# Designing a minibinder for a bacterial Mrr domain protein

The target is a bacterial type IV restriction endonuclease Mrr domain-containing protein.

Target sequence: MPRLAPYAFEGWLVTQFGGTPNAKRRGDFGLDGTSREGLPLQVKQSEGIGRNVVDNFRAAAERHDAALFARQRASGAPVGYILAFSFGKGAVEECARLRTKEGIGIELVAVKDIVPLAHKPRLAVAVAALAPAGAPAGKRAVQLTATGESPAGIEFYAWDAHHDPAQGFRPSILLDKAGVQTFQLRPGAHVLAVQVVDNDGLSATEVVRLHVNGDVKVQPKL

Starting binder sequence: MKLREIRFRAPREEDTEDMRATITVYVEPDATEEEIEEIKREAFELFKPFMKKLGVKKVEMRVR

This is the structural model for those sequences.
């Protein structure tokens, strides 16, 4: 991309709301896009939006598509949306008056309610003791299978084979694409950890506590 | 043209000590190192005013 346009944040915000950005520059005097349902959207990069913004938006929404506006009004459905960082008392009161006295629904949407928050990937770990044949003397082969889930997709797994909770996650195995590791474990208690990292760089860590004594038992988390 | 997508992840309110945002730029496979650095700078500048409003203290820039 050669250069981001001055209104690229508004367009980005419209897409986060599920809408289609307007191709033309509209700024404070025009609509910034349409919702998934085709309703007008306006983005204001401001806090404490006042009544005048609501008044201007009502007029713009009606001019945009008078038939759609009338249809939405008649059915009690929204006529459009204003997206901003926050809304002043005047804007909230005018929207309430319009809804109650005129049947006009203008929805005020705070940017914080539509911006994607960091969501840790989900991580589940399955433990399986492998057959004793072929294992080193005095050890048991234990396979751990980590399964991560994220809307962004999984980038890799990392493993801390001798995990000390007091020191935090200190991986000895990095960039494991498969999420599967086999450990040769002596009898006794073992603490391991696995971390999943998604393609947005967000992570989740699970601690696995095992006891090996001929068989393998997963112990409860503390 | 070399930018395919920008993803932004805001810090969660409960993570007040870190207050880290993540900006991930997805680029075309043939993007050069210089093009990628320019894309990263432009993406950072795009979100900078918004990150200030959110109280973001740290920014992680990622490239995919």

Every structure and effect on binding described here comes from computation, and none has been measured.

## The binder's helix

Q: The starting binder has no reliably modelled position on the target. What happens in round 1, when its helix receives the mutation Lys53Ser?

A: The variant comes out far ahead in the prediction and becomes the parent sequence. Ser53 hydrogen-bonds to target Glu47 and rests against target Phe85. A short polar side chain probably fits here more easily than a long lysine.

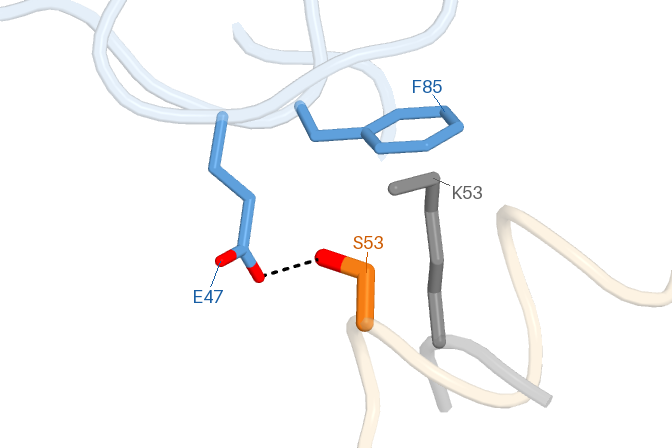
Lys53Ser beside target Glu47 and Phe85, with the old side chain gray, the new one orange and target residues blue. These views use one predicted model apiece and draw its polar contacts as dashes; the discussion ignores those that don't recur across predictions.

Q: Binder Phe50, also in the helix, nestles among target Phe9, Phe85, Val111, Lys112 and Val115. How does Phe50Tyr fare in round 2?

A: It ranks far worse and is dropped. The binder can no longer be placed reliably, perhaps because this largely nonpolar pocket has neither room nor a partner for a hydroxyl.

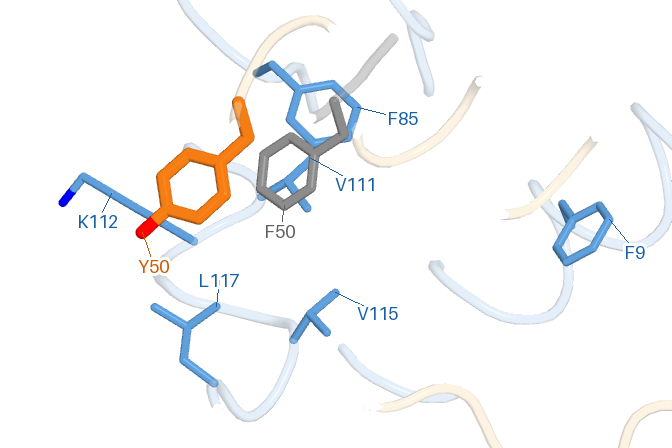
Phe50Tyr with target Phe9, Phe85, Val111, Lys112, Val115 and Leu117.

## The binder's first strand

Q: Round 3 combines Leu3Met and Arg9Leu. Binder Leu3, in a loop, touches target Tyr7, while Arg9, in the first strand, lies along target Pro116, Leu117 and Ala118 and forms a salt bridge with target Asp200. What follows?

A: The pair is predicted to be strongly deleterious and is discarded. Met3 makes no lasting contact, and Leu9 touches Asp200 but cannot pair with its charge. The binder shifts, and its Ala10 loses backbone hydrogen bonds to target Pro116 and Ala118. These losses may explain the result, though either mutation could be responsible.

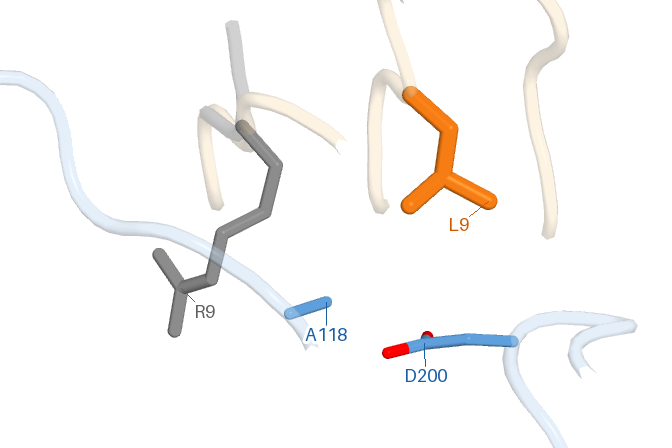
Arg9Leu near target Ala118 and Asp200, with the old binder overlaid on the new pose.

Q: Further along that strand, binder Pro11 grazes target Leu117, and binder Arg12 leans on target Ala118. What do Pro11Phe and Arg12Lys do in round 4?

A: Together they rank better, giving a new parent sequence. Phe11 settles against target Lys120 and Leu202, while Lys12 has no persistent contact. The binder shifts, and its Glu13 gains a salt bridge to Lys120. The ring's added nonpolar contact is a plausible cause, although it is not tested alone.

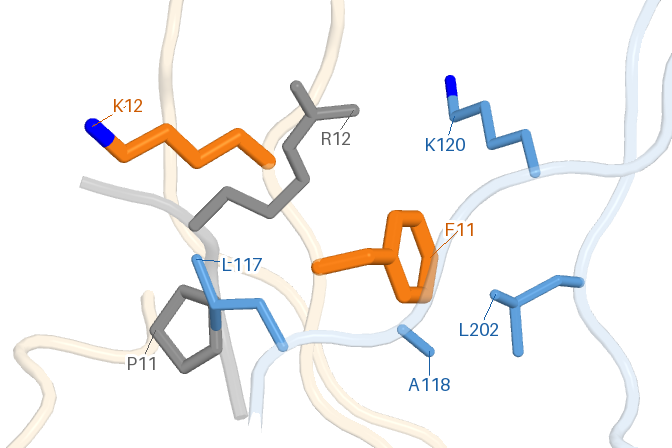
Pro11Phe and Arg12Lys with target Leu117, Ala118, Lys120 and Leu202.

## Strand and helix on the target's surface

Q: Binder Arg4, in the first strand, has no stable contact, and Phe50 now sits against target Phe9, Phe85 and Val111. Where do Arg4Lys and Phe50Val land in round 5?

A: They come out far behind in the prediction, so the parent sequence stays. Lys4 makes a backbone hydrogen bond to target Tyr7. Val50 touches target Phe9, Trp12 and Phe85 but not Val111, which suggests that it underfills the pocket.

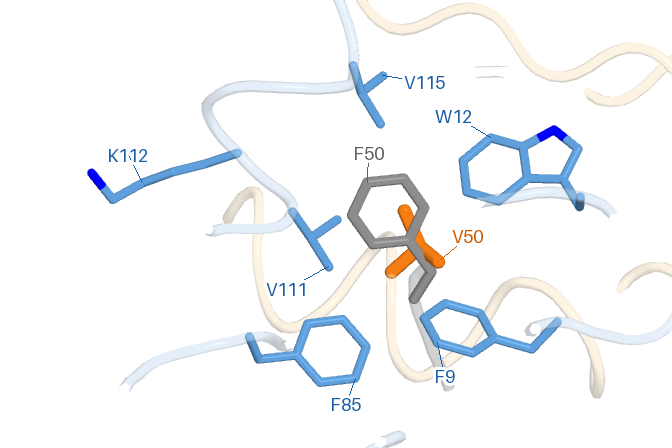
Phe50Val with target Phe9, Trp12, Phe85, Val111, Lys112 and Val115.

Q: Binder Arg7 forms a salt bridge with target Asp200, and Leu46, in the binder's helix, covers target Tyr7, Ala8 and Phe9. How does round 6, Arg7His with Leu46Pro, turn out?

A: It ranks far worse, with no dependable placement, and is rejected. Histidine is shorter than arginine and mostly uncharged, while proline tends to disrupt helices, so either could do the damage.

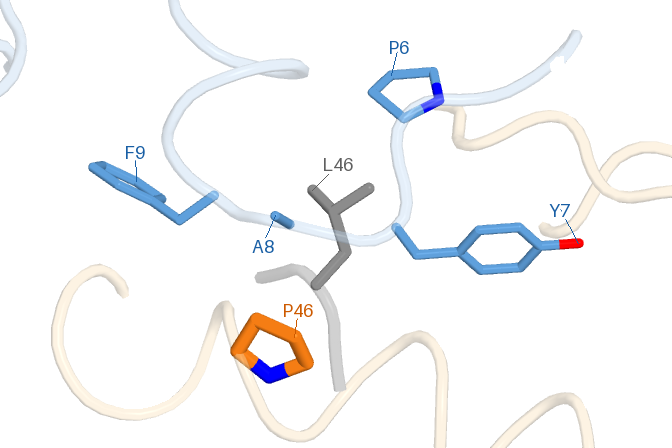
Leu46Pro with target Pro6, Tyr7, Ala8 and Phe9.

Q: Round 7 brings Phe11Tyr and Pro49Glu. Binder Phe11 contacts target Lys120 and Leu202, and Pro49, in the helix, contacts target Phe85. What is the effect?

A: The pair is predicted to be neutral and is not kept. Both new residues retain those partners. Position 11 seems to have room for a hydroxyl, unlike position 50.

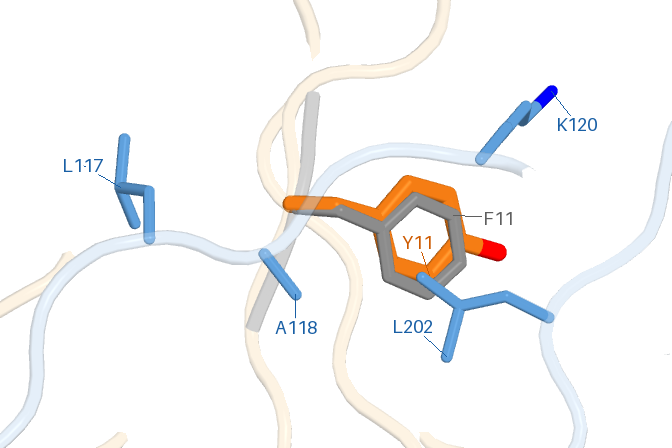
Phe11Tyr with target Leu117, Ala118, Lys120 and Leu202.

Q: What if binder Pro49, still against target Phe85, changes alone to give Pro49Val in round 8?

A: This mutation ranks far worse and is set aside. The model finds no convincing arrangement, so contacts offer no explanation. Valine's branching next to the backbone may suit this helical position less than proline or glutamate does.

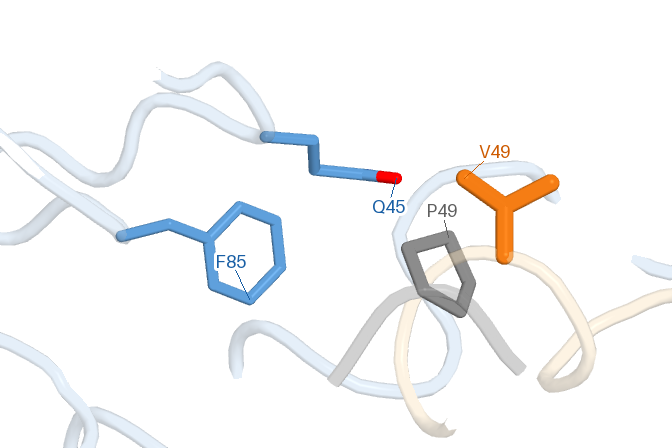
Pro49Val with target Gln45 and Phe85.

Q: Binder Pro49 and Ser53 both touch target Phe85, and Ser53 hydrogen-bonds to target Glu47. How do Pro49Lys and Ser53Asp perform in round 9?

A: The prediction puts them far behind, and neither is retained. Lys49 only brushes target Gln45, while Asp53 stays on Phe85 without the hydrogen bond. The binder shifts, breaking its Arg7 salt bridge to target Asp200. Repulsion between Asp53 and Glu47 may contribute.

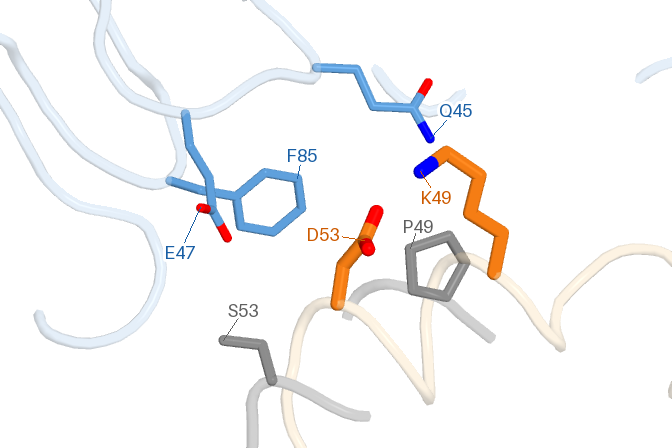
Pro49Lys and Ser53Asp with target Gln45, Glu47 and Phe85.

## The binder's sheet and the helix pocket

Q: In the binder's second strand, Met19 touches target Leu117. In its third, Arg62 forms a salt bridge with target Glu155 and rests on target Gly201. What comes of Met19Trp and Arg62Ile in round 10?

A: They rank worse and are dropped. Trp19 keeps the Leu117 contact, but Ile62 merely skims target Asp200 and Gly201. Losing a positive charge beside this acidic patch is a likely cost.

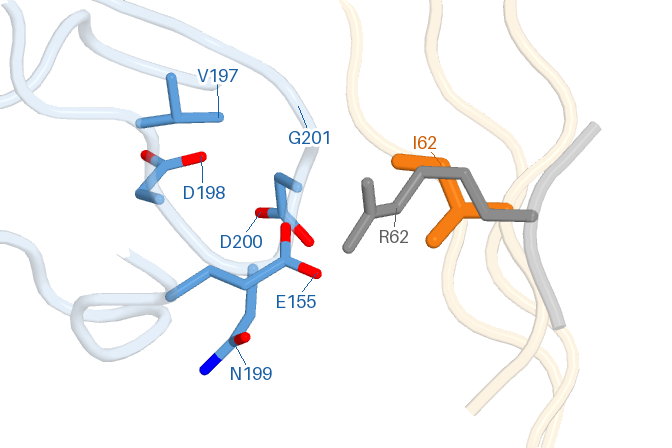
Arg62Ile with target Glu155, Val197, Asp198, Asn199, Asp200 and Gly201.

Q: Binder Arg9 touches target Ala118 and pairs with target Asp200, while Phe50 meets target Phe9, Phe85 and Val111. Round 11 introduces Arg9Ile and Phe50Leu, with what result?

A: The combination is predicted to be deleterious, leaving the parent sequence unchanged. Ile9 contacts target Ala118, Asp200 and Leu202 without a salt bridge. Leu50 keeps all three pocket partners and adds target Trp12. The extra nonpolar contacts apparently do not make up for the missing charge, the missing ring, or both.

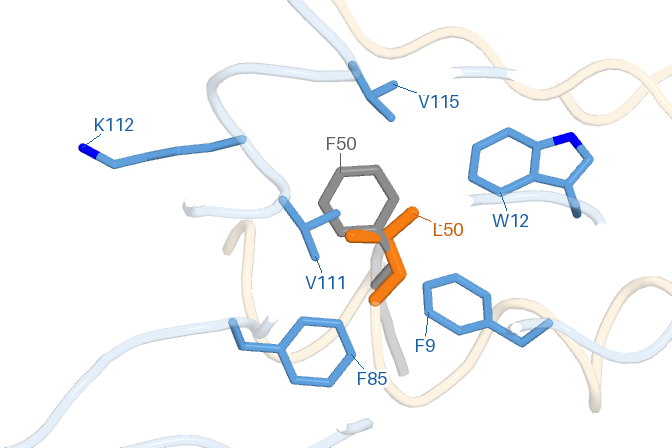
Phe50Leu with target Phe9, Trp12, Phe85, Val111, Lys112 and Val115.

Q: Binder Glu60, in the third strand, has no regular partner on the target. What does the charge reversal Glu60Arg do in round 12?

A: It ranks about the same and is not adopted. Arg60 just reaches target Gly201 and forms no salt bridge, so charge seems to matter little here.

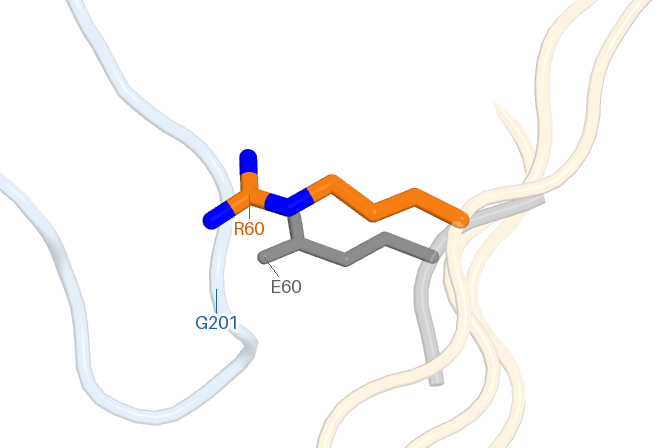
Glu60Arg near target Gly201.

## The binder's N-terminal region and its neighbours

Q: Binder Leu3 rests on target Pro6, while binder Arg4 has no fixed contact. How do Leu3Phe and Arg4Val fare in round 13?

A: They rank far worse and are discarded, with the binder's position now uncertain. The sparse contacts of the old residues do not explain so large a change.

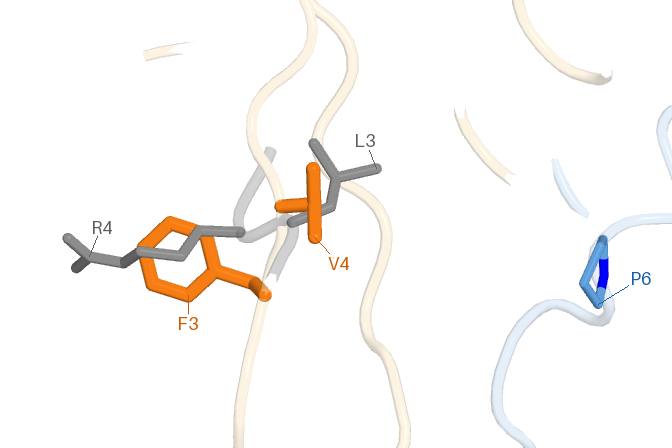
Leu3Phe and Arg4Val near target Pro6.

Q: Round 14 pairs Arg4Leu with Ser53Asp. Binder Arg4 has no consistent partner, and Ser53 engages target Glu47 and Phe85. What happens?

A: This variant falls far behind in the prediction and is rejected. Leu4 finds no lasting contact, and the binder docks differently, with Asp53 forming a salt bridge to target Lys112. Both Asp53 variants lose the Glu47 hydrogen bond, consistent with charge repulsion, but each carries a second mutation.

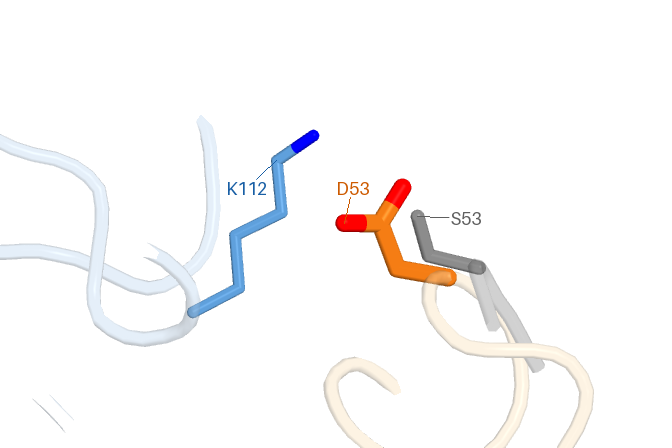
Ser53Asp near target Lys112, with the old binder overlaid on the new pose.

Q: Phe8, in the binder's first strand, lies against target Trp12, and Glu42, in its helix, against target Tyr7. What about Phe8Gln with Glu42Leu in round 15?

A: The pair is predicted to be strongly deleterious and is not carried forward. No trustworthy complex emerges. Removing an aromatic partner from Trp12 could be the cause, though Leu42 may share the blame.

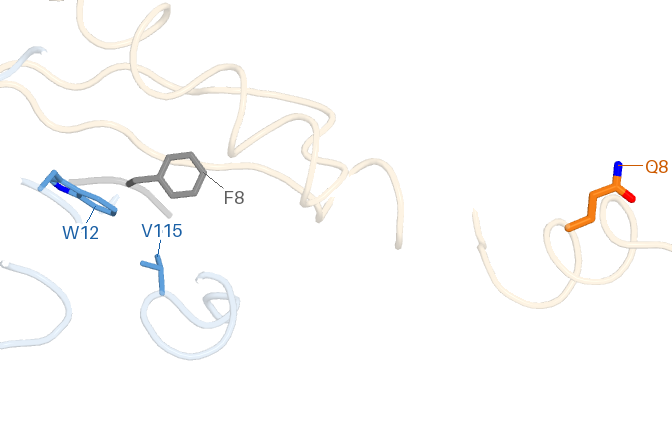
Phe8Gln near target Trp12 and Val115, with the variant overlaid on the earlier design's pose.

Q: Binder Leu3 touches target Pro6, and Asp18, in the binder's second strand, has no enduring contact. How do Leu3Ile and Asp18Glu turn out in round 16?

A: They come out ahead in the prediction, and both enter the parent sequence. Neither new residue holds a steady contact, and binder Leu46 loses touch with target Tyr7, so the contacts leave the gain unexplained.

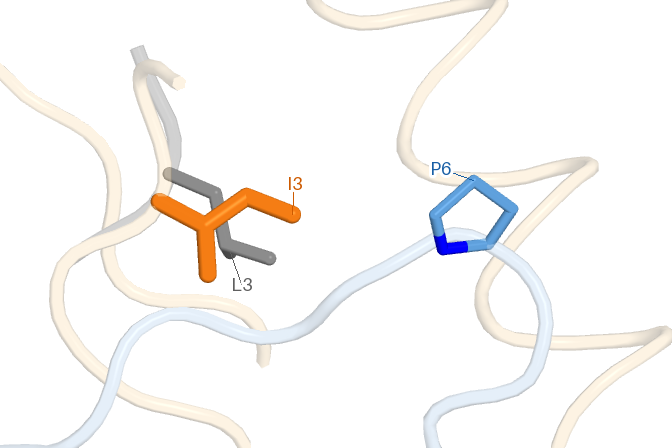
Leu3Ile near target Pro6.

## What the predictions favor

The best design carries Leu3Ile, Pro11Phe, Arg12Lys, Asp18Glu and Lys53Ser. It ranks far better than the start and has a confidently modelled interface.

Final binder sequence: MKIREIRFRAFKEEDTEEMRATITVYVEPDATEEEIEEIKREAFELFKPFMKSLGVKKVEMRVR

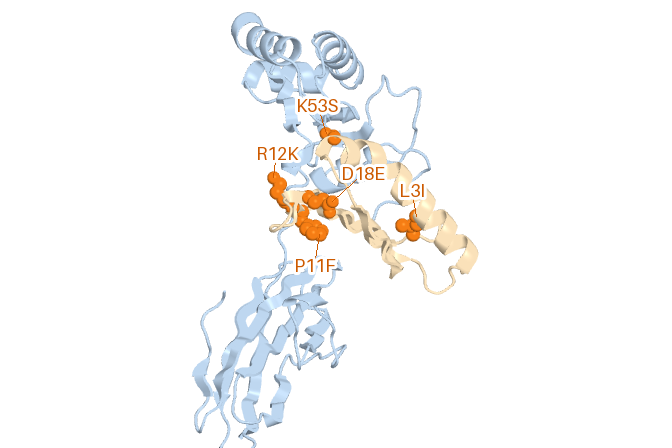
The final complex, with the target pale blue, the binder pale orange and the side chains changed from the start as orange spheres.

The predictions favor nonpolar binder residues over the target's aromatic patch: Phe8 and Phe47 on Trp12, Leu46 on Ala8 and Phe9, and Phe50 among Phe9, Phe85, Val111 and Val115. Beside them, a small, neutral hydrogen-bond donor at binder position 53 suits target Glu47.

The target's acidic residues appear to want arginines, with binder Arg7, Arg9 and Arg62 around Asp200 and Arg64 at Glu155. Binder Ala10 pairs its backbone with target Ala118, an aromatic ring at position 11 covers target Lys120 and Leu202, and binder Glu13 complements the charge of Lys120.

The clearest things to avoid are tyrosine at binder position 50 and valine at 49. Paired mutations also argue, less firmly, against a smaller residue at 50, aspartate at 53, proline at 46, glutamine at 8, and replacing the arginines at 7, 9 and 62.